Antibody Fv substitutions against the nickel incorporation protein HypA

The site on HypA, a hydrogenase nickel incorporation protein from the Terrabacteria group, poses a mixed chemical problem. A binder has to cover nonpolar patches on a helix and several strands while accommodating the charged side chains and backbone groups among them. All structures and binding outcomes here are computational predictions, not measurements.

Target sequence: MHEAGLARDLISKAEDLAIADGARRVTAVTVRIGALANVTGEHLREHFAEEAKGTLAEGAVVEVVQGPDGEGALSDPYSMDLLLVGIEVEEGG

Starting Fv: VH: QVQLQQSGAELVKPGASVKISCKASGYTFTYFYMNWVKQRPGKGLEWIGQIYPKDGETNYNGKFKGKATLTADKSSSTAYMQFSSLTSEDSAVYFCARSQFDEFIYFHYWGQGTTLTVSS VL: DIQMTQTTSSLSASLGDRVSISCRASQDIFGFLNWYQQKPDGTVKLLIHYTSNLKSGVPSRFSGSGFGTDYSLTITNLEQEDIATYFCQQSLYAPWTFGAGTKLEIK

Structure prediction before any mutation:
């Protein structure tokens, strides 16, 4: 799956939650990357920064957390997934 | 800003029923799960259940099935928890708490708590 | 159900100290672990989600770590305002279960 498309999906979800929250913007997203997901945090951050321009998520920090690797990846139910596990927002003013 | 305002303290007799409210403001009430959490003095926190206000669907901790009933009123942006057949074991502080997501749930916003005292 | 165990029920420490609060899950929870602070007045707030991610506005002297079944909350440079009870909570599978809490007392 193309990292730009993954970034767009994250931004869309984050915007929906921010709007429902009455927030002015998204300041951070936290993304869990499964060890077998074939996506690097570096590439995700690069695509997120580009795709976020003009959205409520522009300038948001992408916090990447890694799922278990090695033997742990085999037991991880989400080792092949990229998951949105948190957002931070700024209240409107 | 998000606020969860709970109804005031309740003093009730064993066997009675009680309904505790949680009024939400500052966000779209129907978009987020509302959760209820029990805390007895000096004890840990116990998740009771959750309701999705948009359609009224509920999920309960099996420990509280048949004890608590969760409802929501979309027009007033208010969630309710009703207990029946109260006993002294139900004396506790009860919190409403909004979860941030529909998966991998953590409780970002909490009400101030409602103290329920069941005394004989 | 996933059981969450905080074996230390209370902790006493001095201002400026470093403390760690432990939390153990009955099964691997793959990092889906959150921490909450309850002040003496009863108010509860989220500190950390998904093991180590601080909520905005939480002081950087708070940190979280762990993997598998074993997780911890670390507080450095303890301040008076850190007097509270700390709860862990797993977010992998319902029912969303909490530890019994660790009460931190200063002095």
């Amino acid at each position: 799956m193309h990292e730009a498309g993954l970034a767009r999906d994250l931004i869309s979800k984050a915007e929906d939650l921010a709007i429902a929250d009455g927030a002015r913007r998204v300041t951070a997203v936290t993304v869990r990357i499964g060890a077998l997901a074939n996506v690097t945090g570096e590439h995700l951050r690069e695509h997120f920064a580009e795709e976020a321009k003009g959205t409520l998520a522009e300038g948001a920090v992408v916090e990447v957390v890694q799922g278990p690797d090695g033997e742990g990846a085999l037991s991880d139910p989400y080792s092949m997934d990229l998951l949105l596990v948190g957002i931070e927002v700024e209240e409107g003013g | 800003q998000v606020q969860l305002q709970q109804s005031g303290a309740e003093l009730v007799k064993p066997g009675a029923s009680v309904k505790i409210s949680c009024k939400a403001s500052g966000y779209t009430f129907t978009y987020f799960y509302m959760n209820w959490v029990k805390q007895r003095p000096g004890k840990g926190l116990e998740w009771i259940g959750q309701i999705y206000p948009k359609d009224g669907e509920t999920n309960y901790n099996g420990k509280f099935k048949g004890k608590a009933t969760l409802t929501a009123d979309k027009s007033s942006s208010t969630a309710y928890m009703q207990f029946s057949s109260l006993t002294s074991e139900d004396s506790a502080v009860y919190f409403c708490a909004r979860s941030q997501f529909d998966e991998f749930i953590y409780f970002h916003y909490w009400g101030q708590g409602t103290t329920l005292t069941v005394s004989s | 159900d996933i059981q969450m165990t905080q074996t230390t029920s209370s902790l006493s420490a001095s201002l400026g100290d470093r403390v760690s609060i432990s939390c153990r899950a009955s099964q691997d929870i793959f990092g889906f672990l959150n921490w909450y602070q309850q002040k003496p007045d009863g108010t509860v707030k989220l500190l950390i989600h998904y093991t180590s991610n601080l909520k905005s506005g939480v002081p950087s002297r708070f940190s979280g770590s762990g993997f598998g079944t074993d997780y911890s909350l670390t507080i450095t440079n303890l301040e008076q305002e850190d007097i509270a009870t700390y709860f862990c909570q797993q977010s992998l599978y319902a029912p969303w279960t909490f530890g019994a809490g660790t009460k931190l007392e200063i002095k």

HC and LC mark the binder's heavy and light chains, each numbered sequentially, and unmarked residues belong to the target. Each mutant is made from and compared with the template, the best design so far, which is initially the starting Fv.

The first mutant combines HC Tyr31→Lys in CDR-H1 with HC Tyr106→Phe in CDR-H3. HC Tyr31 rests on helix residue Ala20, while HC Tyr106 grazes Val85, Gly86 and Ile87. For binding to the target, the pair is predicted to be neutral. The lysine still meets Ala20, probably through its hydrocarbon stem, and the phenylalanine lies on Gly86. HC and LC contacts may offset each other, since LC His49 and LC Tyr50 let go of Val85.

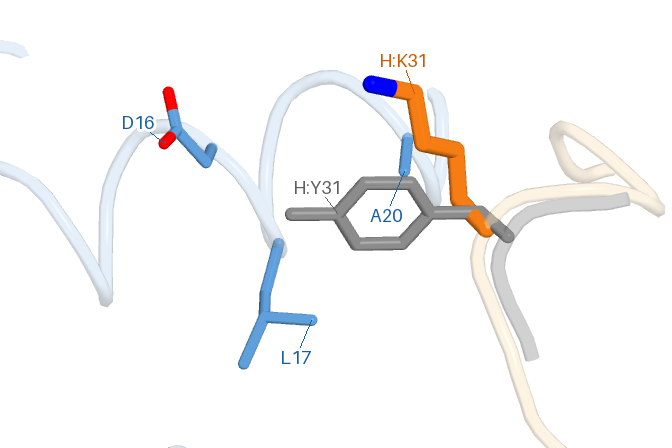
HC Tyr31→Lys near Asp16, Leu17 and Ala20, with the old side chain gray, the new one orange and target residues blue. Each close-up shows one of several predicted models, with close polar atoms joined by dashes; the text follows the consensus of the predictions, so the two can differ.

HC Tyr31→Trp alone enlarges the ring that rests on Ala20. Introduced into the binder, it gives a predicted affinity that is conserved. The indole keeps Ala20 and also reaches Asp16. With tyrosine, lysine and tryptophan all accepted, this contact seems to need little more than some nonpolar surface.

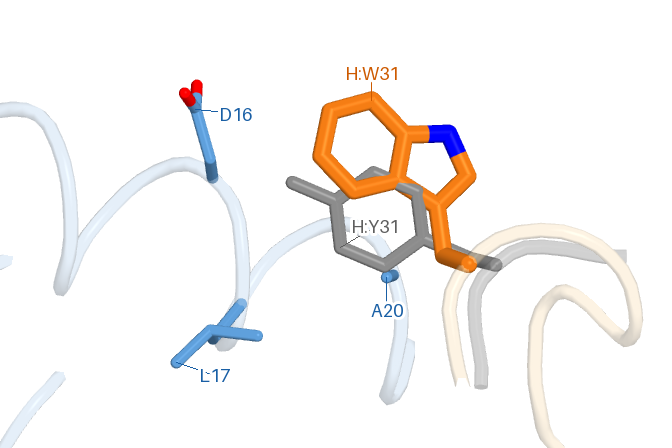
HC Tyr31→Trp beside Asp16, Leu17 and Ala20.

LC Phe30→Ser and LC Tyr50→Asp replace two aromatics together. LC Phe30, in CDR-L1, covers Ser75, Asp76 and Pro77, and its backbone hydrogen-bonds to Arg32. LC Tyr50, in CDR-L2, hydrogen-bonds to Arg32 and lies against it, Val65 and Val85. The computed verdict is strongly destabilizing for binding. The mutant cannot be placed reliably on the target. Small polar groups probably cannot replace the rings' broad contact, though the loss cannot be assigned to either substitution.

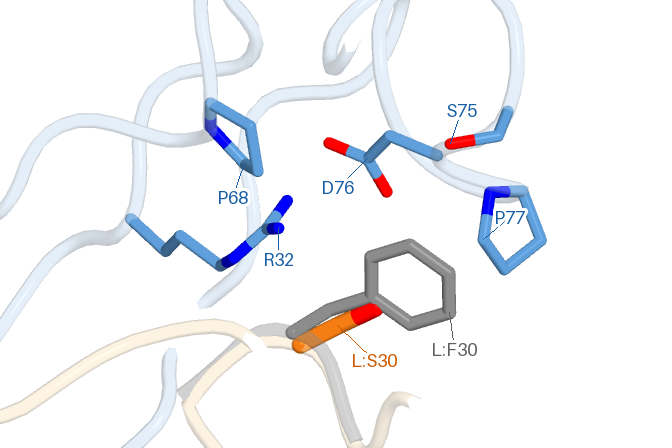
LC Phe30→Ser laid onto the template's pose, with Arg32, Pro68, Ser75, Asp76 and Pro77.

HC Arg98→Pro is paired with LC Leu92→Val. HC Arg98, at the base of CDR-H3, forms a salt bridge with Asp21, whereas LC Leu92 in CDR-L3 only brushes Tyr78. For binding, the combination is predicted to be severely detrimental, and its binding geometry is uncertain. Proline removes the charge and may distort the loop, making it the likelier cause, but it is not tested alone.

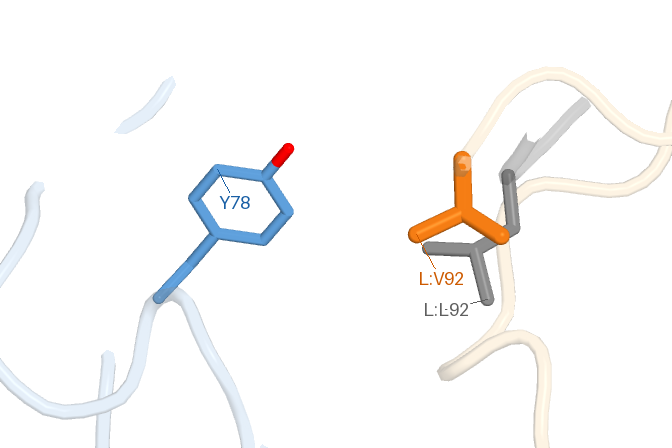
LC Leu92→Val near Tyr78.

LC Tyr93→Arg changes a CDR-L3 residue in marginal contact with Pro77. The mutant's expected affinity is conserved. The arginine finds no lasting partner, which suggests that the ring contributes little.

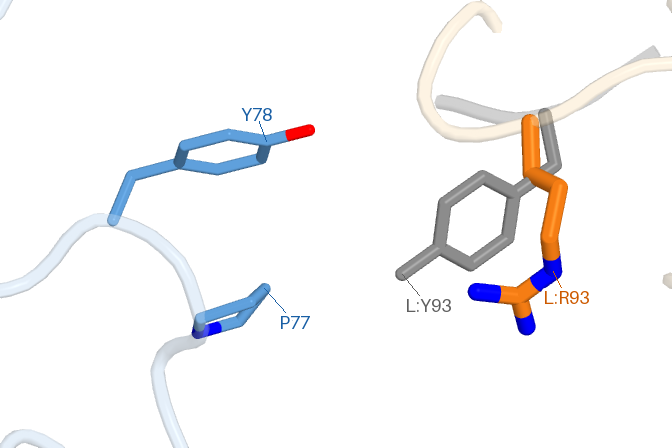
LC Tyr93→Arg near Pro77 and Tyr78.

LC Tyr93→Gln puts an uncharged amide in place of the same ring beside Pro77. The modelled verdict is neutral for binding. Glutamine also stays clear of the target, so this position appears peripheral.

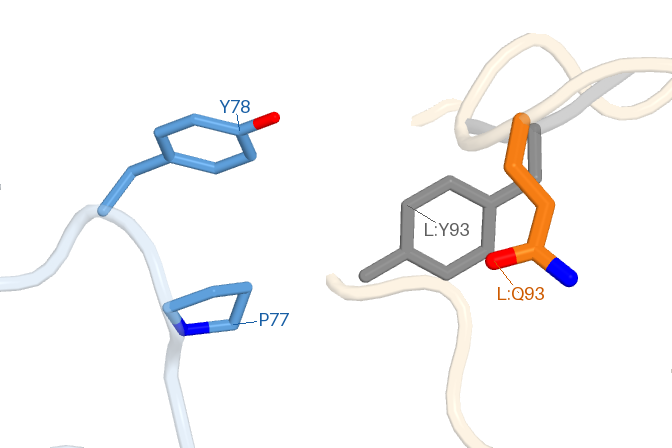
LC Tyr93→Gln near Pro77 and Tyr78.

HC Gly26→Arg and HC Phe32→Tyr both alter CDR-H1, where the glycine skims Asp21 and the phenylalanine sits on Leu17 and Ala20. For binding to the target, the pair is predicted to be detrimental. The arginine makes no persistent contact, the tyrosine merely grazes Asp21, and LC Tyr50 loses Val85. A hydroxyl may suit the nonpolar helix patch poorly, although losing glycine's flexibility could also matter.

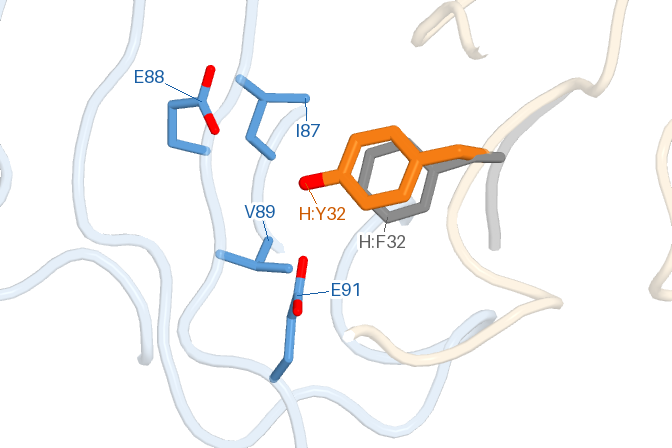
HC Phe32→Tyr, with the old binder laid onto the new pose, near Ile87, Glu88, Val89 and Glu91.

HC Phe32→Tyr, again replacing the ring on Leu17 and Ala20, is next combined with LC Ser56→Glu. That CDR-L2 serine hydrogen-bonds to Glu88 through its backbone. Together they give a predicted affinity that is compromised, and no dependable pose emerges. The tyrosine is common to this mutant and the previous one and so is suspect, but a glutamate beside Glu88 could add charge repulsion.

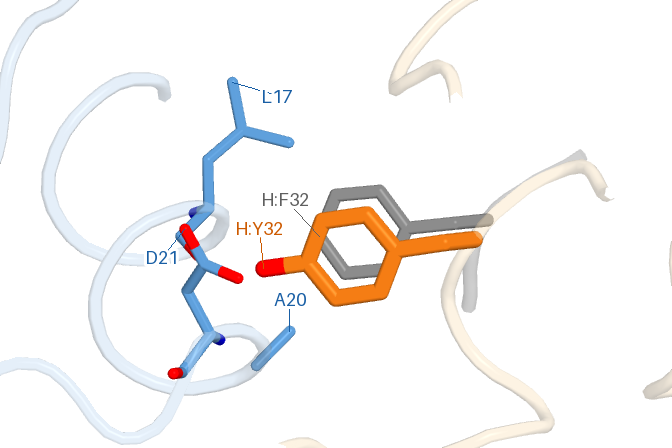
HC Phe32→Tyr laid onto the template's pose, with Leu17, Ala20 and Asp21.

LC Asn53→Arg lengthens a CDR-L2 side chain that lightly touches strand residues Thr30, Glu63 and Val65. The computed verdict is neutral for binding. The arginine lies along Glu63 and Val65 and forms a salt bridge with Glu63, while LC Tyr50 loses Val85. An exposed ion pair may barely repay the cost of shedding water.

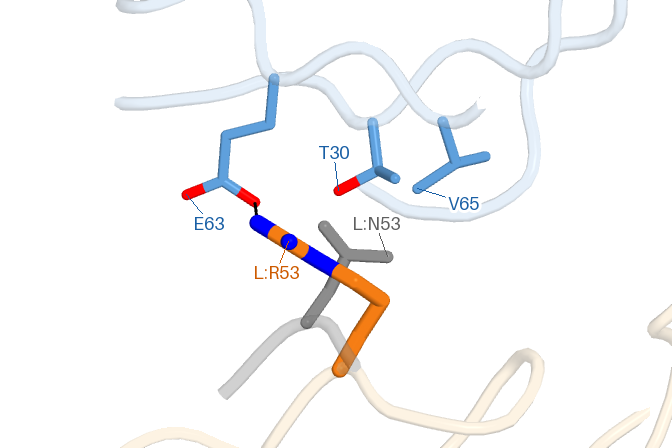
LC Asn53→Arg over Thr30, Glu63 and Val65.

LC Asn53→Phe replaces the same loosely contacting amide with a ring. For binding to the target, it is predicted to be beneficial, and this mutant becomes the template. The ring settles on Thr30, Glu63 and Val65, although the backbone bond from LC Phe30 to Arg32 disappears. A flat, rigid group probably buries this strand surface better than either asparagine or flexible arginine.

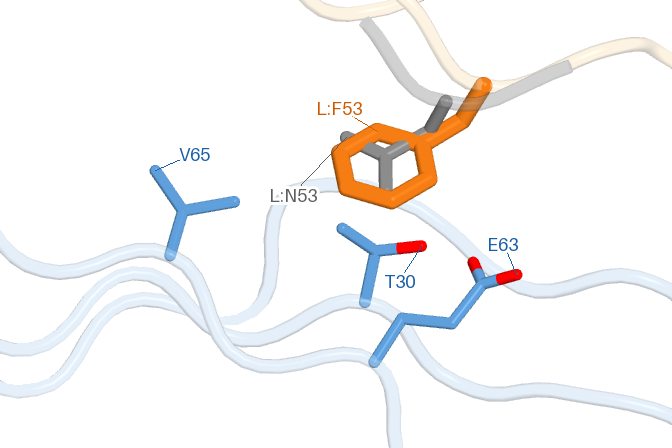
LC Asn53→Phe over Thr30, Glu63 and Val65.

HC Phe104→Leu accompanies LC Phe30→Tyr. HC Phe104, in CDR-H3, contacts Tyr78 and Leu83, and LC Phe30 covers Ser75 through Pro77. Introduced into the binder, they leave the predicted affinity conserved. The tyrosine adds Pro68 and a hydrogen bond to the Ser75 backbone. The leucine moves onto Leu84, Val85 and Gly86, and HC Asp102 and HC Glu103 form salt bridges with Lys13. However, HC Phe101 leaves Leu84 and Val85, and HC Gln100 loses its bond to the Ile87 backbone, so gains and losses plausibly cancel.

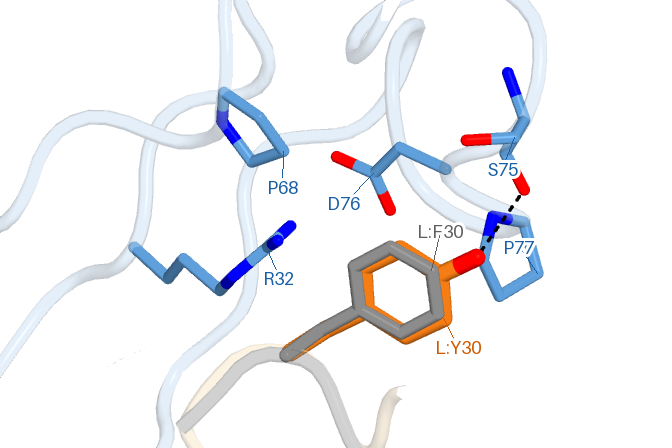
LC Phe30→Tyr with Arg32, Pro68, Ser75, Asp76 and Pro77.

HC Asp102→Leu changes a CDR-H3 residue with no regular target contact in the template. The modelled verdict is neutral for binding. Leucine makes none either, so its nonpolar surface apparently goes unused. The HC Gln100 bond to Ile87 is lost without evident cost.

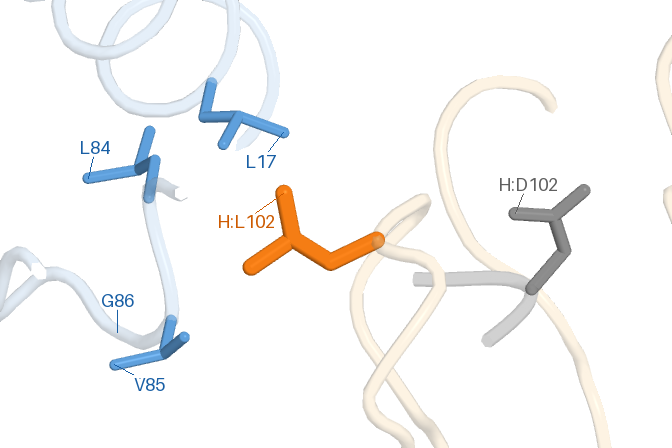
HC Asp102→Leu, with the old binder laid onto the new pose, near Leu17, Leu84, Val85 and Gly86.

HC Gln100→Tyr comes with LC Lys55→Arg. The CDR-H3 glutamine hydrogen-bonds to the Ile87 backbone, and the CDR-L2 lysine just reaches Glu88. For binding, the pair is predicted to be beneficial, and both substitutions enter the template. The tyrosine contacts Leu17 and Ile87 and hydrogen-bonds to Asp21, while the arginine remains marginal. HC Phe104 takes over Leu84 and Val85 from HC Phe101, and HC Phe32 leaves Leu17. A ring linking helix and strand is the likely source of the gain, although no mutant isolates it.

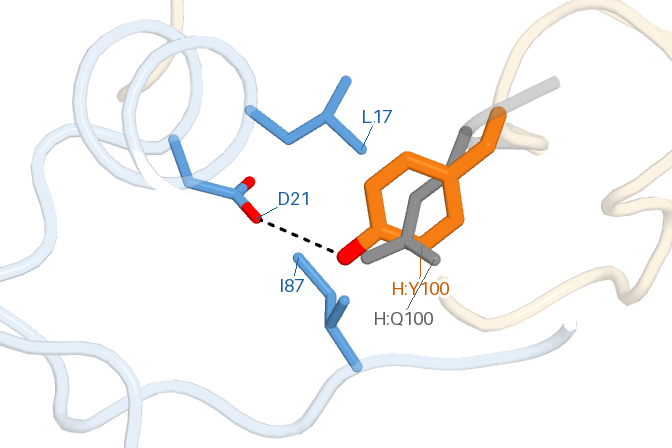
HC Gln100→Tyr with Leu17, Asp21 and Ile87.

HC Tyr106→Leu is combined with LC Ser56→Gln. In this template HC Tyr106 lies on Gly86 and hydrogen-bonds to the Ile87 backbone, and the LC Ser56 backbone bonds to Glu88. The mutant's expected affinity is compromised. Glutamine keeps the backbone bond and HC Phe32 regains Leu17, but the leucine loses touch with the target. The missing ring is the likelier cause, as glycine leaves the strand open to a flat partner. Phenylalanine, tolerated in the first mutant, also reaches Gly86.

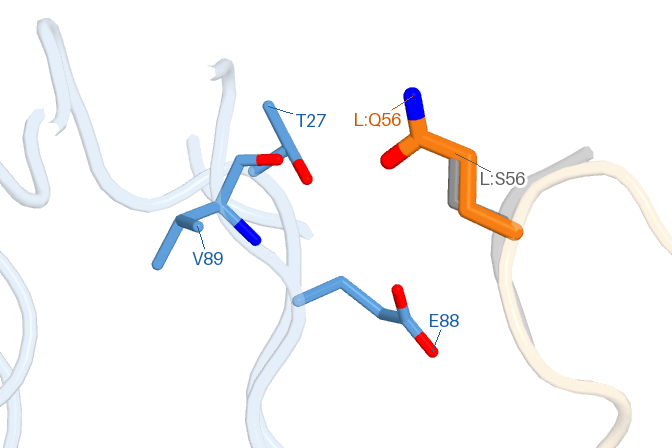
LC Ser56→Gln near Thr27, Glu88 and Val89.

HC Phe101→Asn and HC Phe104→Leu remove two CDR-H3 rings. HC Phe101 now has no stable contact, while HC Phe104 covers Leu84 and Val85. The computed verdict is neutral for binding. Asparagine brushes Leu17, and leucine covers Leu84, Val85 and Gly86, so an aliphatic group seems sufficient on this patch.

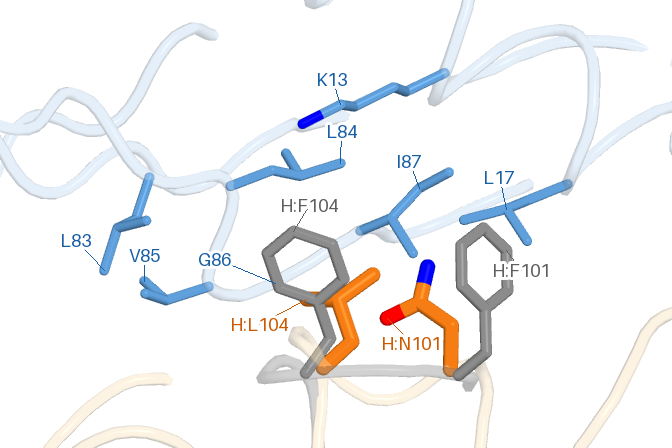
HC Phe104→Leu and HC Phe101→Asn with Lys13, Leu17 and Leu83 through Ile87.

The best design overall carries LC Asn53→Phe, HC Gln100→Tyr and LC Lys55→Arg. It is predicted to bind far better than the starting Fv, and its interface is modelled with confidence.

Final Fv: VH: QVQLQQSGAELVKPGASVKISCKASGYTFTYFYMNWVKQRPGKGLEWIGQIYPKDGETNYNGKFKGKATLTADKSSSTAYMQFSSLTSEDSAVYFCARSYFDEFIYFHYWGQGTTLTVSS VL: DIQMTQTTSSLSASLGDRVSISCRASQDIFGFLNWYQQKPDGTVKLLIHYTSFLRSGVPSRFSGSGFGTDYSLTITNLEQEDIATYFCQQSLYAPWTFGAGTKLEIK

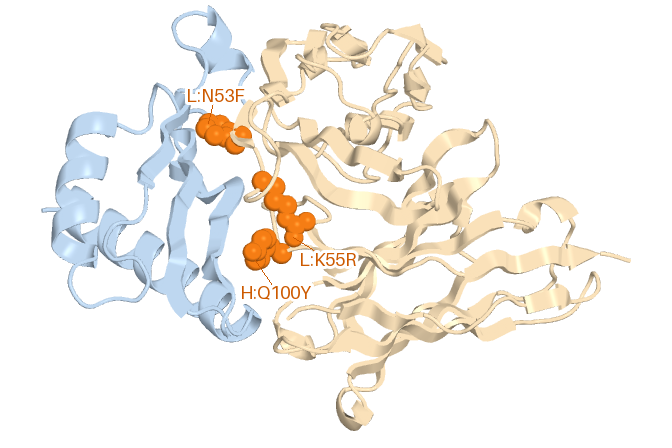
The final complex, with the target pale blue, the binder pale orange and side chains that differ from the start as orange spheres.

The predictions favor broad side chains that cover the target's strands and helix. On the strands, these are phenylalanine at LC 53 over Thr30, Glu63 and Val65, tyrosine at LC 50 against Arg32, a ring at HC 106 over Gly86, and phenylalanine or leucine at HC 104 over Leu84 and Val85. At the helix, they favor tyrosine at HC 100, phenylalanine at HC 32 and arginine at HC 98, all meeting Asp21. Either phenylalanine or tyrosine suits LC 30 beside Pro77. HC 31, HC 102 and LC 93 tolerate the substitutions tried, as does HC 101 once it is out of contact, and added salt bridges bring no clear predicted gain. On evidence from paired substitutions only, the changes to avoid are small polar residues at LC 30 and LC 50, proline at HC 98, tyrosine at HC 32 and leucine at HC 106.